The target is a YhbY family RNA-binding protein from Clostridia, possibly a single domain of it.

Target sequence: MITGKKRARLRAMANGIRPVVNIGKDGINETVLASIEDALEARELIKINVMENSPISIKDAIDLITEKLKAEPIQVIGKRFVIYRRSTRKPRIEV

Starting nanobody, numbered sequentially rather than by an antibody scheme: QVQLQESGGGLVQPGGSLRLSCAASGSLFRIYSIGWYRQPPGKQREWVATILTSGKAIYADSVKGRFAISRDNAKNTVYLQMNDLKPEDTAVYYCNAGWGRDTSWGQGTQVTVSS

Predicted starting complex, target first:
Amino acid sequence: MITGKKRARLRAMANGIRPVVNIGKDGINETVLASIEDALEARELIKINVMENSPISIKDAIDLITEKLKAEPIQVIGKRFVIYRRSTRKPRIEV
Amino acid sequence: QVQLQESGGGLVQPGGSLRLSCAASGSLFRIYSIGWYRQPPGKQREWVATILTSGKAIYADSVKGRFAISRDNAKNTVYLQMNDLKPEDTAVYYCNAGWGRDTSWGQGTQVTVSS
């Protein structure tokens, strides 16, 4: 569980990052989930793009991913959203 | 770990219905979100529907209004009611449970929609 102060810092950081995972025509299958989990472990704070051909809405994608991967939703902008999960191997973000 | 077994597949004509079951055994079934996925011939496995631990059901656009996912915690079973089936729904259907990479898949059940 992250604090309100930490959440505000993460939202500010999110403005400066680029999307690293795209959700395309197959939705959120095991390949996409694995890519997201690898990105969370490597970067902790990641931006995900939901492509126009994707069969899932932004809201539903956030709900599925945050529950399945135990991640925190941080920000939504357009067809993109930002999630956070503290890395188990090498935490990077100090807040 | 949870172990999963799908059933209920078969051959059906366009417009028909099938009910798939995903029976779970092992550990705490009710604490998992359960998803249905399908692999059409020669294609990658694609997401179909998920029932979250809250009970919220979410669906891929192509199946909204035709498919309904539900959970019976007393029977440790998740169902996928498939109505108004179309040839493009032909696939092996899999259920999945778990978190992150610590997930379980069933063996799959074939659904064929053909006139």

All structures and binding outcomes here come from computation, and none has been measured.

## Variant 1: position 99

The binder with p.Trp99Gln is predicted to outbind its parent, the starting design. In CDR3, Trp99 rests against the target's Lys68 and Lys70. Gln99 keeps the Lys70 contact and hydrogen-bonds to the backbone of target Glu67, although binder Arg101 loses its contacts with target Ala34 and its backbone hydrogen bond to Glu37. A flexible amide may suit this polar helix end better than a bulky ring. This variant becomes the parent.

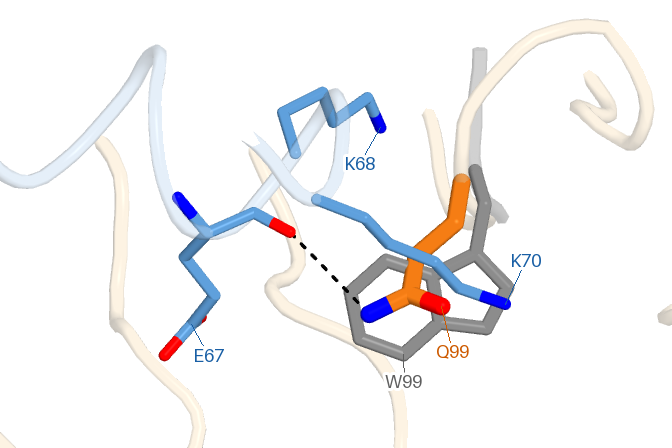
Close-up of p.Trp99Gln with target Glu67, Lys68 and Lys70, showing the old side chain in gray, the new one in orange and target residues in blue. The close-ups each come from a single predicted structure, whose polar contacts are dashed; some don't hold up in repeat predictions, and the text doesn't count them.

## Variant 2: positions 33 and 100

The predicted binding call for p.Ser33Gln/p.Gly100Ser is a loss. In CDR1, Ser33 only grazes the target, whereas Gln33 hydrogen-bonds to its Glu67 and Leu64 backbone and lies against Lys68. CDR3 Ser100 keeps glycine's backbone bond to target Lys68. However, framework residues Tyr37 and Arg45 lose their contacts with target Asn29, which may outweigh the gains. Neither substitution is carried forward.

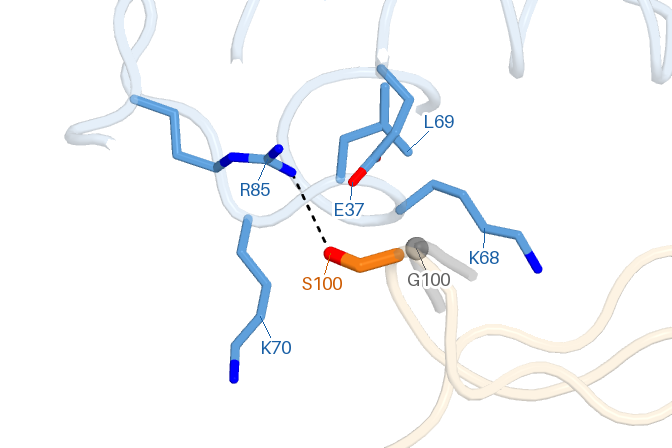
Close-up of p.Gly100Ser with target Glu37, Lys68, Leu69, Lys70 and Arg85.

## Variant 3: positions 34 and 100

When p.Ile34Val/p.Gly100Ser is introduced into the parent, predicted binding improves. CDR1 position 34 has no lasting target contact with either side chain, and Ser100 retains the backbone bond to target Lys68. The contacts do not explain the gain, and neither substitution can be credited alone. Both enter the parent.

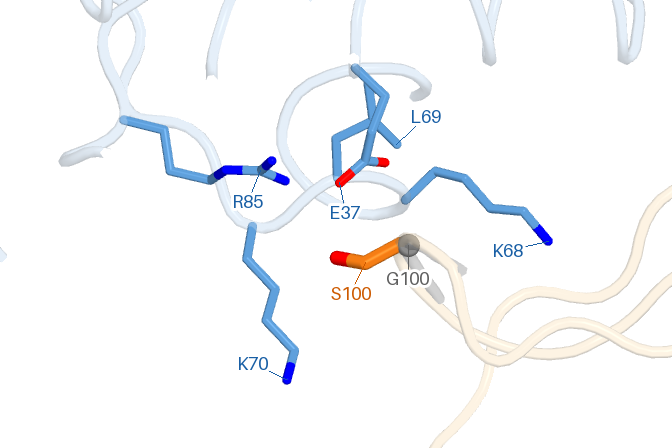
Close-up of p.Gly100Ser with target Glu37, Lys68, Leu69, Lys70 and Arg85.

## Variant 4: positions 53, 58 and 99

With p.Thr53Val/p.Ile58Arg/p.Gln99Trp, predicted affinity falls sharply. No reliable complex emerges, so only the old contacts can be read. In CDR2, valine lacks the hydroxyl that Thr53 offers target Glu67, and arginine puts a charge where Ile58 meets target Ile56 and Asp60. Tryptophan also replaces the hydrogen-bonding Gln99. Any of these could contribute, and the parent stands.

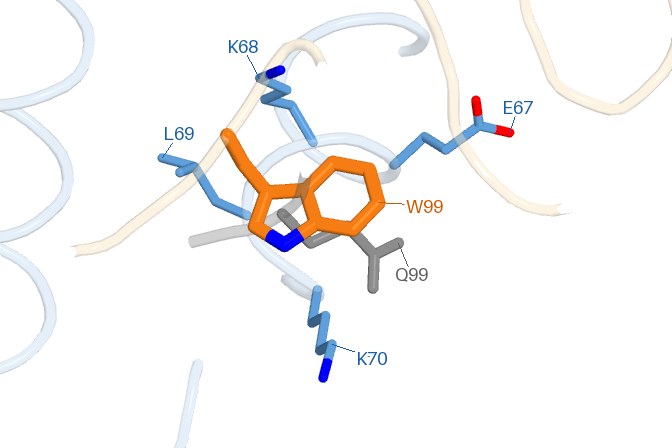
Close-up of p.Gln99Trp with target Glu67, Lys68, Leu69 and Lys70, the variant superposed on the parent's pose.

## Variant 5: position 99

Evaluated alone, p.Gln99Trp is predicted to bind more weakly than the parent. The ring returns to target Lys68 and Lys70 at the cost of the bond to the Glu67 backbone. Binder Ser100 gains a hydrogen bond to target Glu37, while framework Trp47 leaves target Gly27. This agrees with variant 1, and glutamine stays.

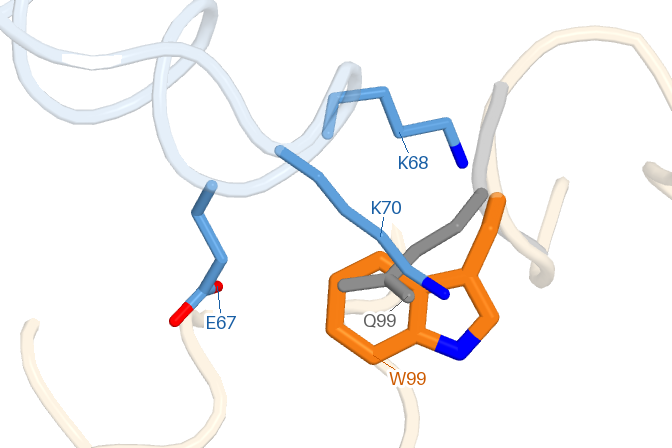
Close-up of p.Gln99Trp with target Glu67, Lys68 and Lys70.

## Variant 6: position 103

Introducing p.Thr103Asp renders the binder neither more nor less potent in predicted binding. CDR3 Thr103 only brushes target Lys68, whereas aspartate forms a salt bridge with it. Binder Ser100 gains a bond to target Glu37, but Gln99 loses its bond to the target's Glu67 backbone. These changes may cancel, and the substitution is not adopted here.

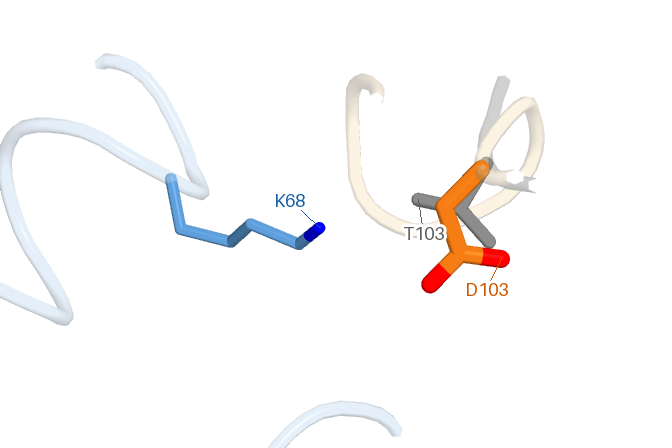
Close-up of p.Thr103Asp with target Lys68.

## Variant 7: positions 33 and 99

The binder with p.Ser33Gln/p.Gln99Trp is predicted to underperform the parent by a wide margin. Gln33 again bonds to target Leu64 and Glu67, while Trp99 trades glutamine's hydrogen bond for packing against target Glu67, Lys68 and Lys70. Framework Trp105 gains a bond to target Glu30, but Tyr37 and Arg45 release target Asn29. The loss exceeds that of Trp99 alone, perhaps because both larger side chains crowd the same helix turn. The parent is kept.

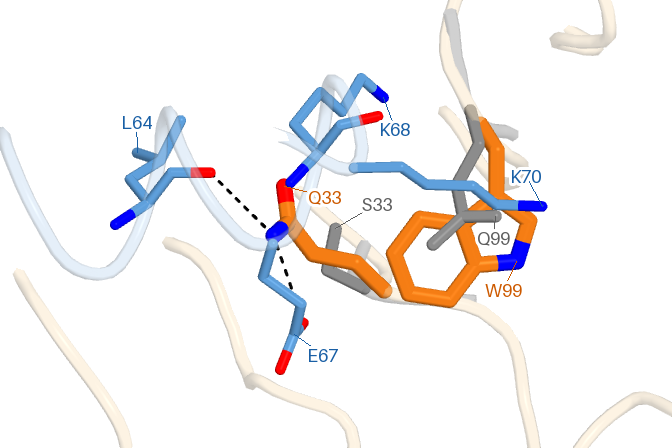
Close-up of p.Ser33Gln/p.Gln99Trp with target Leu64, Glu67, Lys68 and Lys70.

## Variant 8: position 98

The computed binding call for p.Gly98Ser is a large loss. CDR3 Gly98 hydrogen-bonds through its backbone to target Lys68. Ser98 instead lies loosely near target Asn29, Glu30 and Thr31 in a different pose, and the framework contacts with Asn29 disappear. The loop probably needs glycine's small size or backbone freedom, so Gly98 stays.

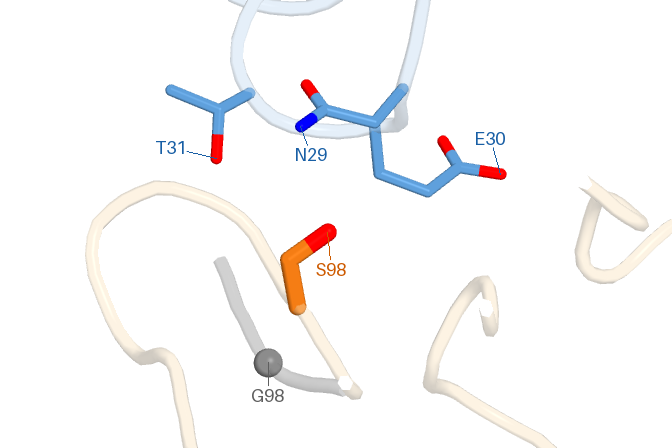
Close-up of p.Gly98Ser with target Asn29, Glu30 and Thr31, the parent superposed on the new pose.

## Variant 9: position 100

When p.Ser100Phe is introduced, modelled binding is greatly weakened. The ring settles against target Glu37 and Leu69, but the backbone bond to Lys68 is lost, as are the framework contacts with target Asn29. Fitting a large side chain here seems to displace the binder. Ser100 is retained.

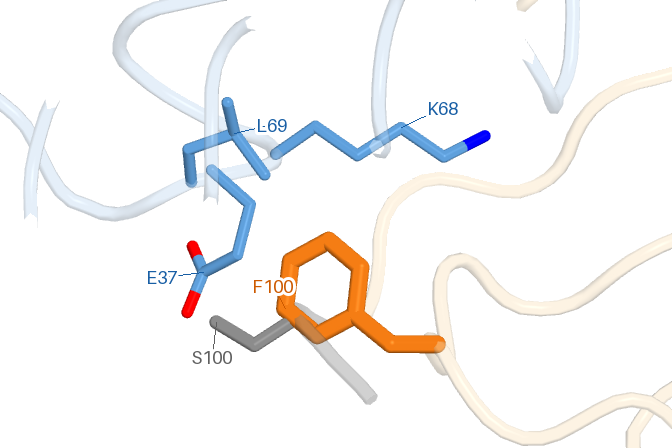
Close-up of p.Ser100Phe with target Glu37, Lys68 and Leu69, the parent superposed on the new pose.

## Variant 10: positions 50 and 58

With p.Thr50Ile/p.Ile58Leu, expected affinity drops steeply. In CDR2, Ile50 adds target Lys68 to threonine's Leu64 contact, and Leu58 keeps target Asp60 but exchanges Ile56 for Leu64. The framework again lets go of target Asn29. Shape may matter more than added hydrophobicity around Leu64, though the two effects cannot be separated. Neither substitution is kept.

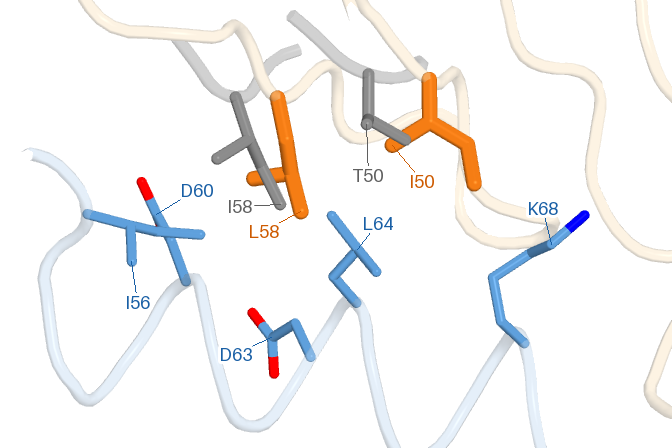
Close-up of p.Thr50Ile/p.Ile58Leu with target Ile56, Asp60, Asp63, Leu64 and Lys68.

## Variant 11: position 96

Evaluated next, p.Asn96Asp is predicted to bind far more weakly than the parent. Asn96, at the base of CDR3, hydrogen-bonds to target Lys68, so aspartate might seem a natural partner. Yet no dependable pose results, and the contacts leave this unexplained. Stripping water from a charged group may be too costly here. Asn96 remains.

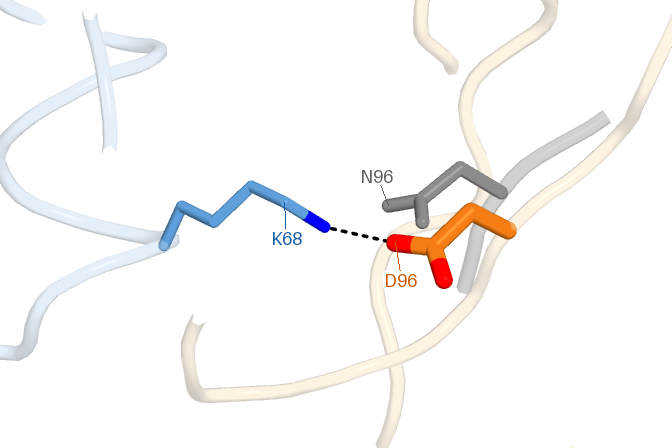
Close-up of p.Asn96Asp with target Lys68.

## Variant 12: positions 50, 52 and 101

Introducing p.Thr50Tyr/p.Leu52Phe/p.Arg101Lys renders the binder far less potent in predicted binding, and its placement is uncertain. In the parent, CDR2 Thr50 and Leu52 sit against target Leu64 and Glu67, while CDR3 Arg101 forms salt bridges with target Glu37 and Asp38. The rings may not fit, and lysine may span the acidic pair less well. No single cause is isolated, and the parent stands.

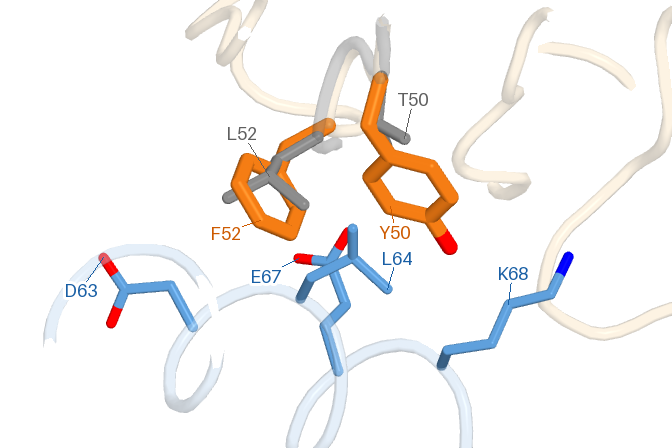
Close-up of p.Thr50Tyr/p.Leu52Phe with target Asp63, Leu64, Glu67 and Lys68, the variant superposed on the parent's pose.

## Variant 13: positions 52 and 59

The binder with p.Leu52Phe/p.Tyr59Lys is predicted to fall far short of the parent, again without a trustworthy pose. CDR2 Tyr59 only skims target Pro55, whereas Leu52 rests on target Glu67. Phe52, shared with variant 12, is the likelier cause, although Lys59 in the binder cannot be excluded. Both are dropped.

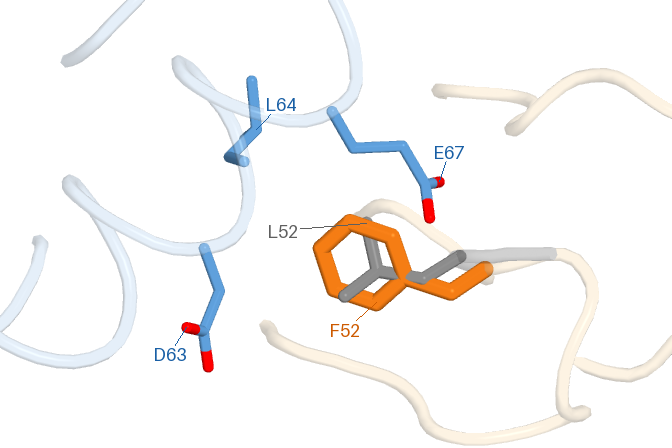
Close-up of p.Leu52Phe with target Asp63, Leu64 and Glu67, the variant superposed on the parent's pose.

## Variant 14: positions 50, 58 and 100

The predicted binding call for p.Thr50Trp/p.Ile58Arg/p.Ser100Arg is a heavy loss. Trp50 extends from target Leu64 to Ile28, and Arg58 leaves target Ile56 and forms salt bridges with Asp60 and Asp63. Arg100 keeps the backbone bond to target Lys68 and pairs with Glu37 and Glu41, but approaches the like-charged Arg85. Framework Arg45 loses its bond to target Asn29. The added bulk may unsettle the fit more than the salt bridges repay. The parent is unchanged.

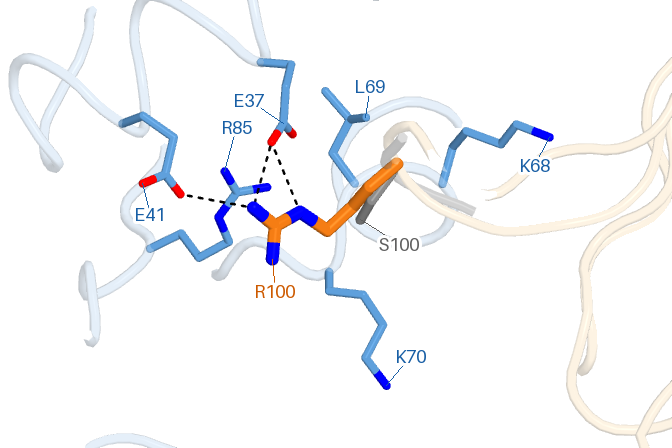
Close-up of p.Ser100Arg with target Glu37, Glu41, Lys68, Leu69, Lys70 and Arg85.

## Variant 15: positions 33, 59 and 103

When p.Ser33Gln/p.Tyr59Val/p.Thr103Asp is introduced, predicted binding improves. Gln33 bonds to target Glu67 and the Leu64 backbone, Asp103 pairs with target Lys68, and Val59, like tyrosine, hardly reaches target Pro55. Binder Gln99 loses its bond to the Glu67 backbone, while Trp47 gains contact with Pro55. Unlike in variants 2 and 7, the framework keeps hold of target Asn29, which may let Gln33's bonds count. The gain belongs to the combination, which becomes the parent.

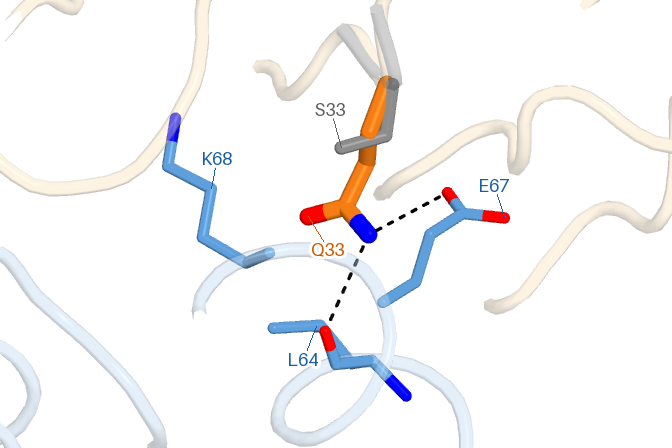
Close-up of p.Ser33Gln with target Leu64, Glu67 and Lys68.

## Variant 16: position 52

With p.Leu52Trp, computed affinity falls sharply, and no credible pose is found. Leucine's contact with target Glu67 apparently leaves little room for a ring, consistent with both Phe52 variants. Leu52 stays.

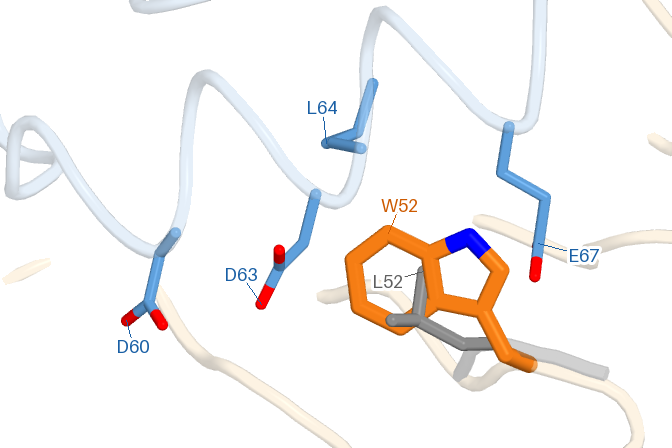
Close-up of p.Leu52Trp with target Asp60, Asp63, Leu64 and Glu67, the variant superposed on the parent's pose.

## Variant 17: positions 53 and 59

Evaluated together, p.Thr53His/p.Val59Ser is predicted to bind much more weakly than the parent. His53 keeps the backbone bond to target Glu67 but loses threonine's side-chain bond and packing. Ser59 drifts from target Pro55 toward Asp60, and the framework moves off target Asn29 toward Thr31 and Leu33. Losing the threonine hydroxyl is a plausible cause, shared with variant 4 but isolated in neither. The parent is kept.

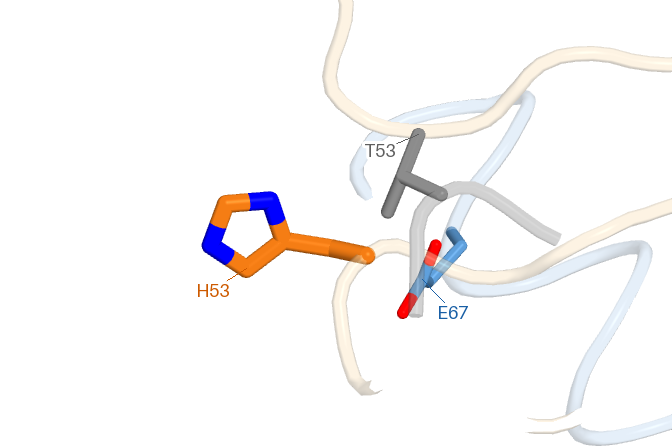
Close-up of p.Thr53His with target Glu67.

## The resulting design

The best design is variant 15, carrying p.Ser33Gln/p.Ile34Val/p.Tyr59Val/p.Trp99Gln/p.Gly100Ser/p.Thr103Asp. It is predicted to bind far better than the starting nanobody, with a confidently modelled interface.

Final sequence: QVQLQESGGGLVQPGGSLRLSCAASGSLFRIYQVGWYRQPPGKQREWVATILTSGKAIVADSVKGRFAISRDNAKNTVYLQMNDLKPEDTAVYYCNAGQSRDDSWGQGTQVTVSS

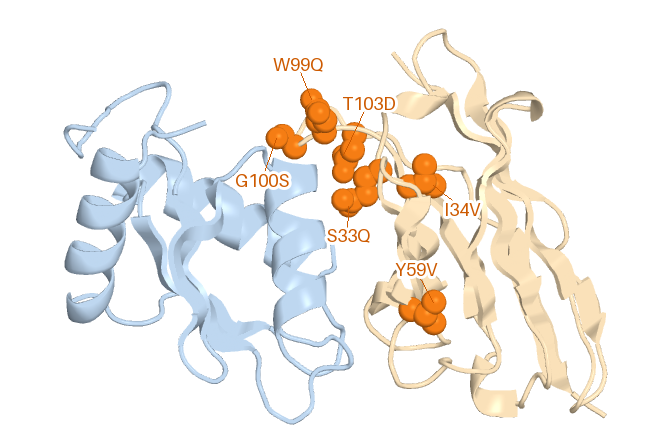
The whole final complex, with the target in pale blue, the binder in pale orange and side chains that differ from the start as orange spheres.

## What the target wants

The predictions favor a close, largely polar fit around the target's Leu64, Glu67 and Lys68. Binder Asn96 and the backbones of Gly98 and Ser100 hold Lys68, and glutamine is preferred to tryptophan at position 99, beside target Lys70. In CDR2, the models favor keeping compact Thr50 on target Leu64, Leu52 and Thr53 on Glu67, and Ile58 on Ile56. Binder Gln33 and Asp103 add polar contacts, but feature in a gain only together and with Val59.

Around this core, binder Lys56 pairs with target Asp60 and Asp63, and Arg101 with Glu37 and Asp38. The framework matters too: Trp47 lies across target Gly27, Pro55, Ile56 and Leu64, while Tyr37 and Arg45 hold target Asn29. Every variant that gives up an Asn29 contact is predicted to bind worse.

The predictions disfavor serine at binder position 98, aspartate at 96, and aromatic rings at 52, 99 and 100. Larger residues at 50 and replacements at 53 and 58 also fare poorly, though only tested in combinations. New contacts appear useful only when the existing pose survives them.